# Fitting an antibody to the charged face of a DUF3224 protein

How does an antibody grip a surface where charged side chains stand beside glycines that have no side chain to offer? Such a site calls for close packing, yet any charge or polar group buried by that packing needs a partner to replace the water it loses. This is the problem posed by the β-strands and neighbouring loops of a bacterial DUF3224 domain-containing protein.

The target sequence, which may be one domain of the protein, is: MEASKGTWGGEHIGLEVTEAGGRVEYDCAHGTIDQTIRTDAGGGFRLRGTHVRERGGPVRKGEPEERHPAVYEGRIEGDTMTLTVRESDTGQPVGTFALTFGRQPRVMKCR

The starting antibody Fv is: VH: QVQLQQSGPELVRPGVSVKISCKGSGYTFRGYSMHWVKQSHAESLEWIGVIYPIDGEKNYNQKFKDKATMTVDISSSTAYLELARLTSEDSAIYYCARQELGLLYLDYWGQGTLVTVSS VL: DIVMTQTPKFLLVSAGDKVTITCKASQSVNNYLTWYQQKPGQSPKLLIYYASKRYAGVPDRFTGSGYGTDFTFTISTVQAEDLAVYFCQQLYNFPNTFGGGTKVEIK

Backbone model:
């Protein structure tokens, strides 16, 4: 079953679901879900993508982007999603989030 | 009713391998990862690793990478832990414990499988 | 590996006493810290997750607090049935390490 396309919003997170995956915005980061967001029969999902940490202040040319392979895992029940985002290699969570389909994201971008 | 039913106790000689099972019921098996934990005595829990039935990925504690092999059989909703080349240091109770995808806590544990290695 | 240092190792208390158990992490684990209770002869049971949230059905006398490296677990008014070993676990980094446990006995 595919996740509803469009905006899912929560505290400190916004997810835009598209046909091919999703785009994620956080206060000080952004990321992509690089697979169609499709759940199993119980609503669970575990999808691959990227996570990019954003620096505060001016960005200098040549400064490396903190890009990490990421896993997006969780569960969709109706219009609600629970989501944990992790760096793939360490298992380190970027964060845990609750999102609602059609809710306006509450993101306060750094700077 | 959620249940994690583990296989029975094992009494074995050094050098033998054992394979412990953990059958999940009362929930959607693919919606949860399975963790394995070793308890050598009452105040010693060690994390062995996690396996994800939904995509087959595994992450081992490096300490156990040459000792333990985790597998799953989706059709029977069963996770397995194989322990190789047993020594007396492997004598312990081994637990399976599940984690719902997207939630970072282990909410149900199996009853434990006692492995005793004696010469 | 993140080392979880749990203190004290042993408590002998009377029914009605307050129990306080501490876990310190060797580096930040944010709030990805759980507390378990293991009664004699039983498997561990989840009490507290995300440092401070009680799992369903867990009595109000069990509380947790903390963020980062310093975490506290409290039983406000201990009862005879609370005789157990208590463990913390961090789920921030692999390996998801446990504290050394605290044995609580009721006089």

All structures here are computational predictions, and every outcome is calculated from the modelled interface rather than measured. Numbering is sequential along each chain and follows no antibody scheme. Each trial changes the best design so far, called the reference, and is compared with it.

At the start, the heavy chain faces the target's Arg46, Arg75 and the glycines near them, while the light chain lies against its Gln92, Pro93 and Thr96.

## CDR-H2 and CDR-H3 on the strands

The first trial combines heavy-chain Tyr52Trp + Leu101Phe. Tyr52, in CDR-H2, packs on the target's Arg46, and Leu101, in CDR-H3, rests on its Gly74. Predicted binding is reduced. The variant has no reliable pose from which to read new contacts. Both replacements are bulkier and may crowd the interface, but their effects cannot be separated.

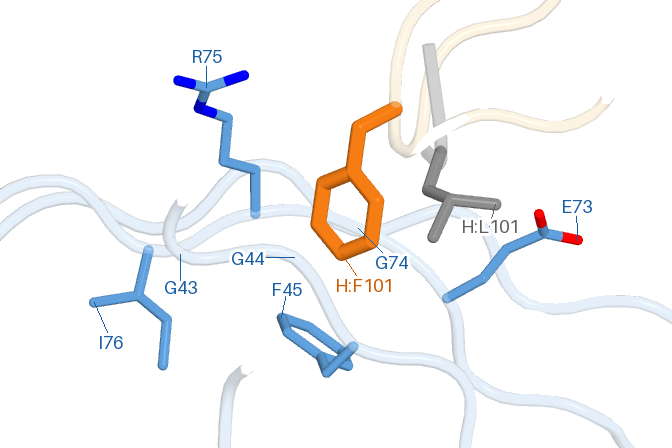
Heavy-chain Leu101Phe, laid onto the reference pose near the target's Phe45, Glu73 and Gly74, with the old side chain gray, the new one orange and target residues blue. The close-ups each come from a single predicted structure, whose polar contacts are dashed; the description keeps to bonds found in a majority of the models.

Heavy-chain Leu101Glu puts a carboxylate where leucine covers the target's Gly74. Predicted binding is greatly reduced, and the antibody cannot be placed with confidence. A likely reason is that glycine offers no counter-charge for an acid stripped of water, while the adjacent target Glu73 could repel it.

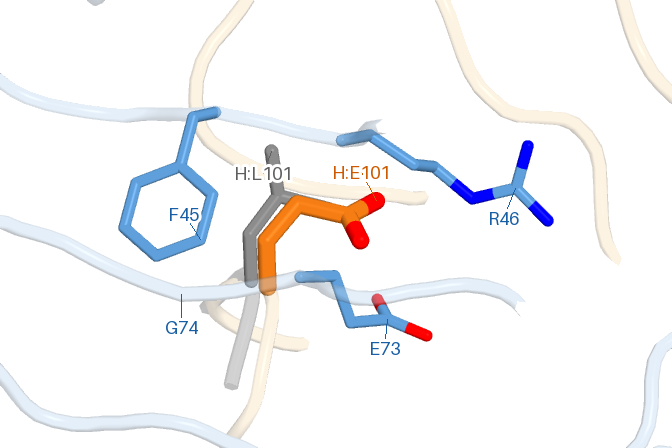
Heavy-chain Leu101Glu, laid onto the reference pose beside the target's Glu73 and Gly74.

Heavy-chain Tyr52Asn replaces the ring against the target's Arg46 with a short amide. The result is a large reduction in predicted binding, again without a dependable pose. An aromatic face suits arginine's flat, positive guanidinium group, and losing that pairing probably accounts for part of the cost.

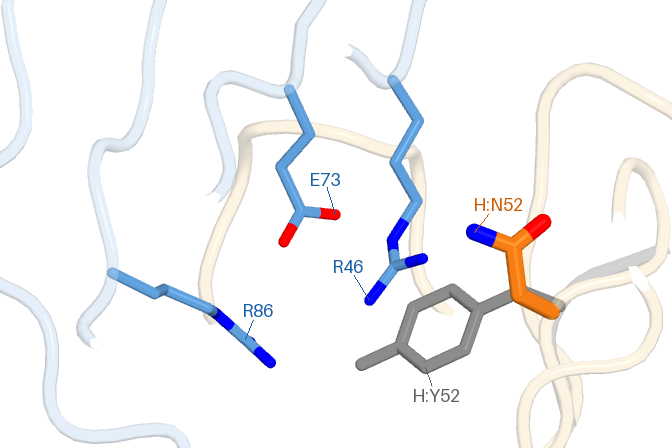
Heavy-chain Tyr52Asn, laid onto the reference pose near the target's Arg46 and Glu73.

## CDR-L3 and the proline loop

Light-chain Asn93Tyr alters a CDR-L3 residue that hydrogen-bonds to the target's Gln92. Predicted binding is improved, and this variant becomes the reference. The tyrosine gives up that bond and packs on the target's Pro93, while the backbone of heavy-chain Gly102 gains a hydrogen bond to the target's Glu73. Aromatic rings stack well on proline, which may be worth more here than a polar contact competing with water.

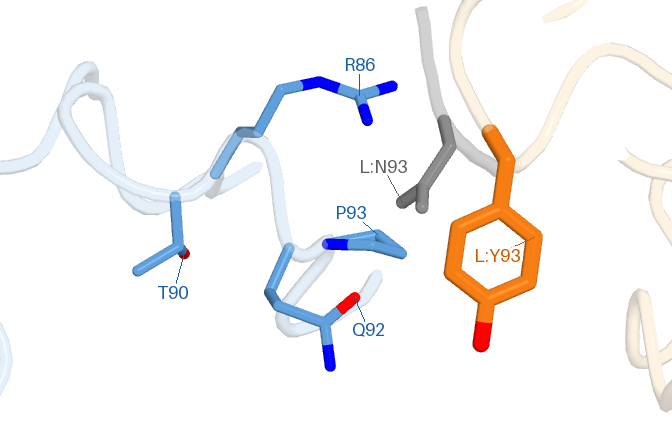
Light-chain Asn93Tyr near the target's Gln92 and Pro93.

Next door, light-chain Tyr92 now packs on the target's Pro93 and hydrogen-bonds through its own backbone to the target's Arg86. With Tyr92Arg, predicted binding is sharply reduced. No trustworthy pose emerges. The change plausibly does double harm, removing a ring from the proline and bringing a positive charge near Arg86.

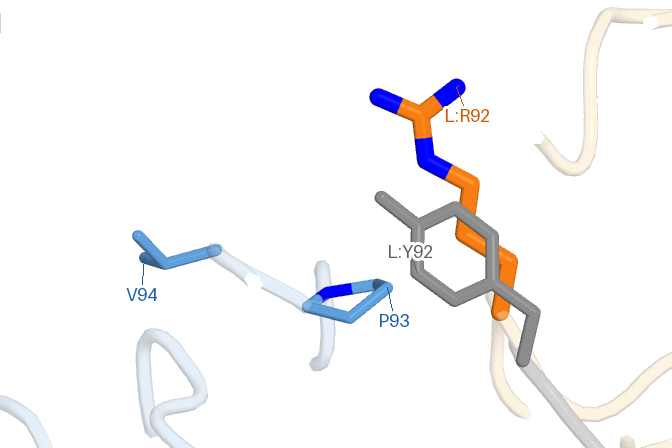
Light-chain Tyr92Arg with the target's Pro93 and Val94.

Light-chain Leu91Ala shortens a side chain that only grazes the target's Arg86. Predicted binding is essentially unchanged, so the reference keeps its leucine. Alanine makes the same marginal contact, and elsewhere heavy-chain Ile54 picks up packing on the target's Asp40. The leucine's bulk seems to contribute little.

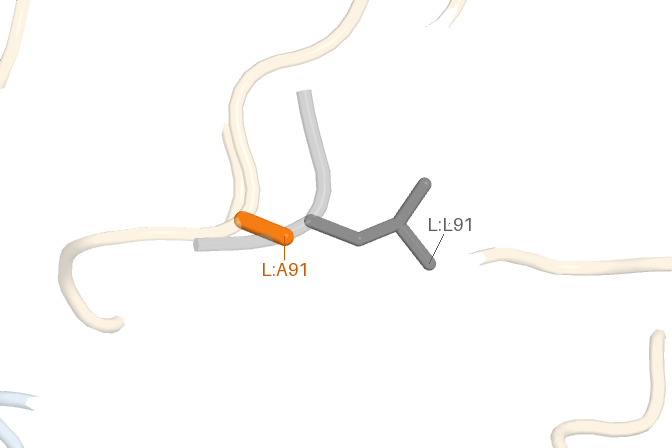
Light-chain Leu91Ala, with no target residue close enough to be drawn.

## CDR-H1 and the aspartate loop

Heavy-chain Gly31Ser + light-chain Leu91Ala pairs that same shortening with a change in CDR-H1, where Gly31 scarcely reaches the target's Asp40. Predicted binding is improved, and both changes are carried forward. Ser31 hydrogen-bonds to Asp40 and, through its backbone, to the target's Arg75, while Ala91 still just brushes the target's Arg86. Since Leu91Ala alone makes no clear difference, the serine is the likely source of the gain: its hydroxyl is a compact donor for a carboxylate.

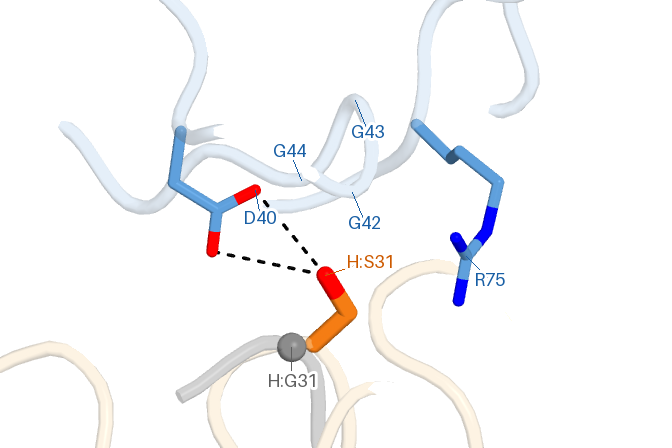
Heavy-chain Gly31Ser among the target's Asp40, Gly42, Gly43, Gly44 and Arg75.

Heavy-chain Arg30Thr exchanges a long, positive side chain that makes only glancing contact with the target's Asp40 for a short, neutral one. Predicted binding is greatly improved, and the threonine joins the reference. Thr30 hydrogen-bonds to Asp40, although two backbone bonds disappear, from heavy-chain Ser31 to the target's Arg75 and from heavy-chain Gly102 to its Glu73. Arginine looks like the natural partner for aspartate, but it forms no salt bridge here. A less flexible hydroxyl donor at the right distance apparently serves better.

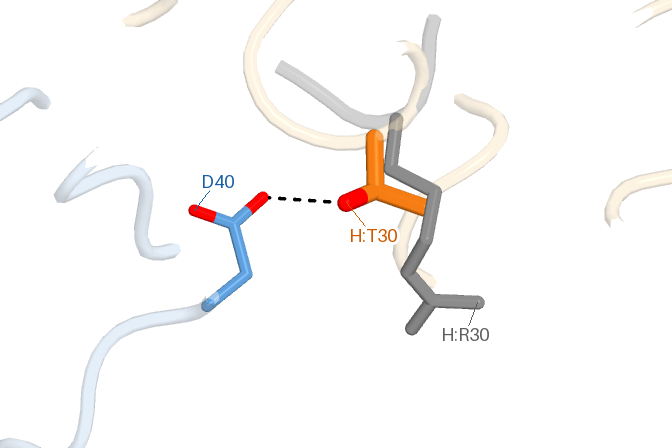
Heavy-chain Arg30Thr beside the target's Asp40.

## The contacts at Arg46, Pro93 and Thr96

Heavy-chain Tyr52Ser substitutes a small hydroxyl side chain for the ring on the target's Arg46. Predicted binding is reduced. Serine both touches and hydrogen-bonds to Arg46, and heavy-chain Asp55 gains packing there too, but these contacts apparently fall short of a broad aromatic face. They do not explain why serine costs less than the larger asparagine, which was tried in an earlier reference.

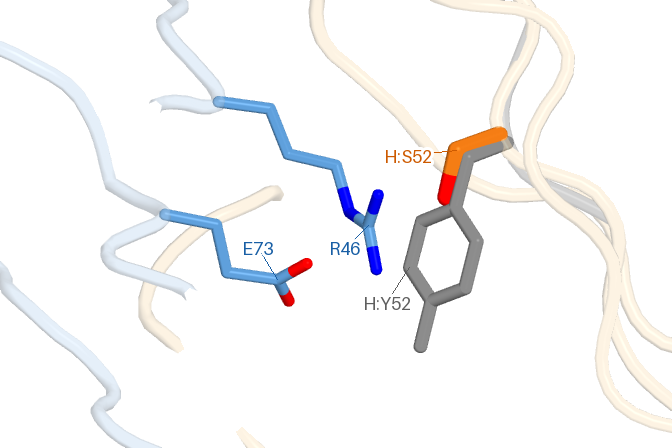
Heavy-chain Tyr52Ser with the target's Arg46 and Glu73.

In CDR-L1, light-chain Tyr32 packs on the target's Thr96 and hydrogen-bonds to its backbone. Tyr32Gln leaves predicted binding about the same, and the change is not kept. Glutamine hardly meets Thr96. Elsewhere, the backbones of heavy-chain Gly102 and light-chain Ala91 gain bonds to the target's Glu73 and Arg86, respectively, while heavy-chain Leu101 and Leu104 lose packing on its Glu73 and Thr84. These shifts may cancel out, or the Thr96 contact may simply matter little.

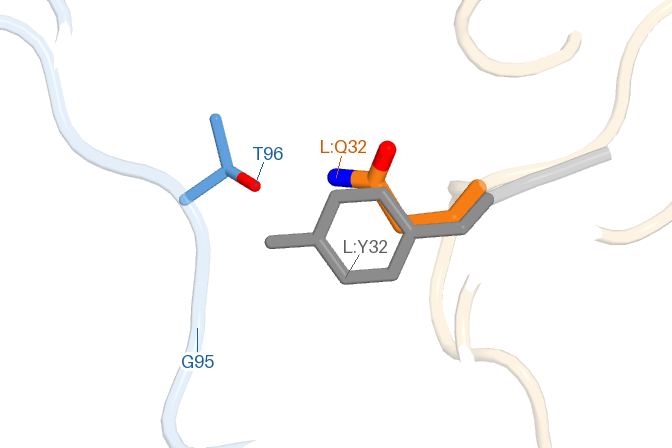
Light-chain Tyr32Gln near the target's Gly95 and Thr96.

Light-chain Tyr92Lys puts a flexible amine in place of the tyrosine that contacts the target's Pro93 and Arg86. A large reduction in predicted binding follows. Lysine finds no stable partner and the pose shifts, breaking the salt bridge from heavy-chain Glu57 to the target's Arg46 and the bond from light-chain Tyr32 to its Thr96 backbone. Together with the arginine variant, this suggests that the ring helps seat the antibody, though the loss of the ring cannot be separated from the addition of charge.

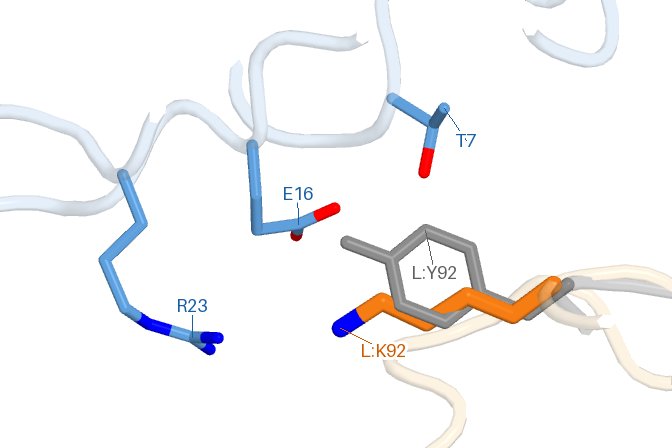
Light-chain Tyr92Lys, with the old binder laid onto the new pose near the target's Thr7, Glu16 and Arg23.

Heavy-chain Glu57Trp replaces a CDR-H2 acid, salt-bridged to the target's Arg46, with a large neutral ring. Predicted binding is strongly reduced. The antibody adopts a different pose, in which tryptophan packs on the target's Gly14, Glu16 and Glu25 and hydrogen-bonds to Glu16. The salt bridge probably helps hold the original orientation, and contacts on another patch do not make up for it.

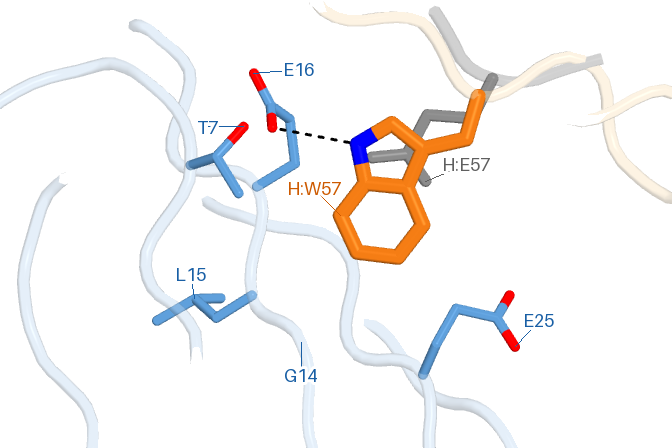
Heavy-chain Glu57Trp, with the old binder laid onto the new pose near the target's Gly14, Glu16 and Glu25.

Light-chain Phe94Pro changes a CDR-L3 residue that packs on the target's Arg86. Here predicted binding is reduced. Proline only skims the target's Arg86 and Gly91, although light-chain Tyr93 gains packing on Gly91 and a hydrogen bond to the target's Thr90 backbone. This arginine too seems to prefer an aromatic neighbour, and proline may also constrain the loop unfavorably.

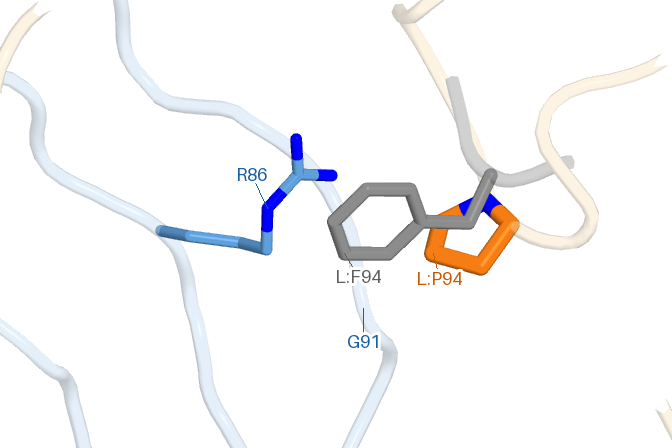
Light-chain Phe94Pro near the target's Arg86 and Gly91.

Light-chain Tyr32Phe removes just the hydroxyl from the ring that packs on the target's Thr96 and bonds to its backbone. Predicted binding is practically unchanged, and tyrosine stays. Phenylalanine loses the bond and retains only faint contact. With glutamine also tolerated, neither the hydroxyl nor the ring appears essential.

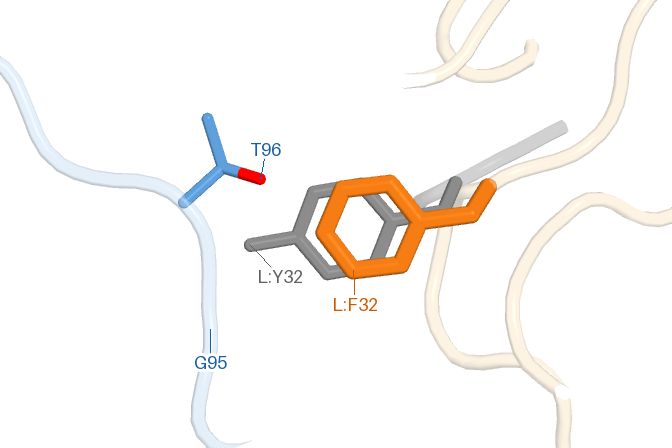
Light-chain Tyr32Phe beside the target's Gly95 and Thr96.

## Around Arg75 and the glycine turn

Heavy-chain Glu100Gln neutralizes a CDR-H3 residue that packs on the target's Arg75 and forms a salt bridge with it. Predicted binding holds about level, and the reference stands. Glutamine keeps the packing and hydrogen-bonds to Arg75. An amide of the same shape seems sufficient, perhaps because its weaker attraction is offset by a lower cost of shedding water.

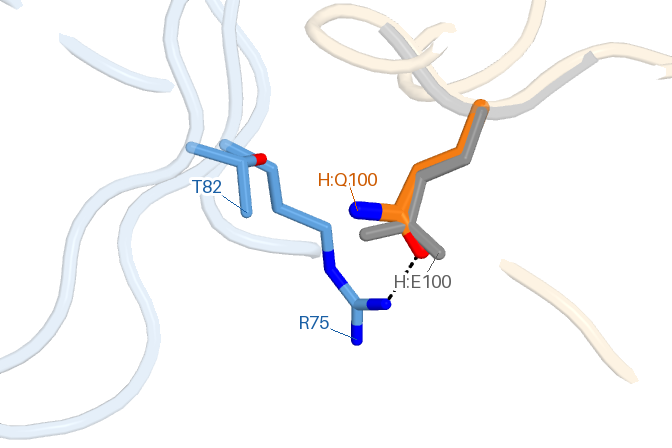
Heavy-chain Glu100Gln with the target's Arg75 and Thr82.

Heavy-chain Ser31 now hydrogen-bonds to the target's Asp40 through both side chain and backbone. Ser31Asp puts an acid in its place, and predicted binding is reduced. The aspartate forms a salt bridge with the target's Arg75, packs on it and Gly42, and bonds to the Gly44 backbone, but it also sits close to the like charge of Asp40. Heavy-chain Thr28 loses its packing on Gly42, while heavy-chain Asp55 and light-chain Tyr32 add contacts with the target's Arg46 and Thr96. Repulsion from Asp40 and the loss of serine's bonds probably outweigh all these additions.

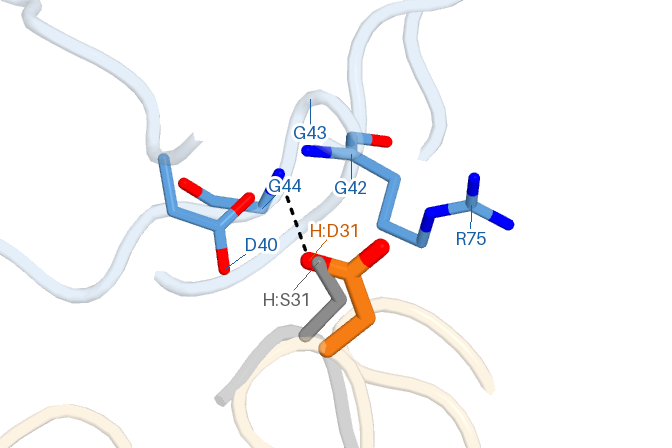
Heavy-chain Ser31Asp among the target's Asp40, Gly42, Gly44 and Arg75.

Heavy-chain Thr28His enlarges a CDR-H1 residue lying on the target's Ala41 and Gly42. Predicted binding is much the same, so threonine is retained. Histidine covers the same residues, and heavy-chain Asp55 gains packing on the target's Arg46. The turn appears to accept either shape without rewarding extra size.

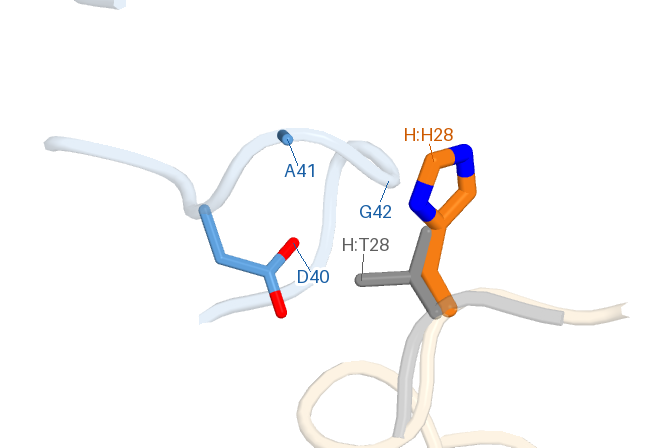
Heavy-chain Thr28His near the target's Asp40, Ala41 and Gly42.

## The assembled interface

The best design overall carries heavy-chain Arg30Thr + Gly31Ser and light-chain Leu91Ala + Asn93Tyr. Its interface is modelled with confidence, and its predicted binding is greatly improved over the start.

Its sequence is: VH: QVQLQQSGPELVRPGVSVKISCKGSGYTFTSYSMHWVKQSHAESLEWIGVIYPIDGEKNYNQKFKDKATMTVDISSSTAYLELARLTSEDSAIYYCARQELGLLYLDYWGQGTLVTVSS VL: DIVMTQTPKFLLVSAGDKVTITCKASQSVNNYLTWYQQKPGQSPKLLIYYASKRYAGVPDRFTGSGYGTDFTFTISTVQAEDLAVYFCQQAYYFPNTFGGGTKVEIK

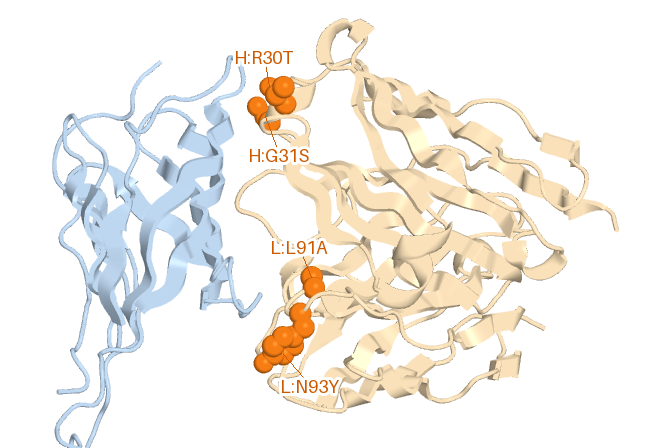
The whole final complex, with the target pale blue, the binder pale orange and the side chains that differ from the start as orange spheres.

## What this target asks of a binder

At the target's Asp40, the predictions favor short, neutral hydrogen-bond donors: threonine at heavy-chain 30 and serine at 31. At its Arg46, they favor a ring together with acids, supplied by heavy-chain Tyr52, Glu57 and the untested Asp55. Along the strands, heavy-chain Leu101 provides nonpolar cover for the target's Gly44, Glu73 and Gly74. Heavy-chain Ile54, Gly102, Leu103 and Leu104 also make contact, but their importance is untested. On the light chain, the predictions favor an aromatic row, with Tyr92 and Tyr93 on the target's Pro93 and Phe94 on its Arg86.

Heavy-chain 28 and 100 and light-chain 32 and 91 tolerate the replacements tried, so a modelled hydrogen bond or salt bridge is not always a requirement. The predictions argue against acids at heavy-chain 31 or 101, positive side chains at light-chain 92, small polar residues at heavy-chain 52, tryptophan at heavy-chain 57 and proline at light-chain 94. Above all, they favor side chains that suit every close neighbour, since an attractive charge pair can still be a poor trade when it brings a like charge alongside.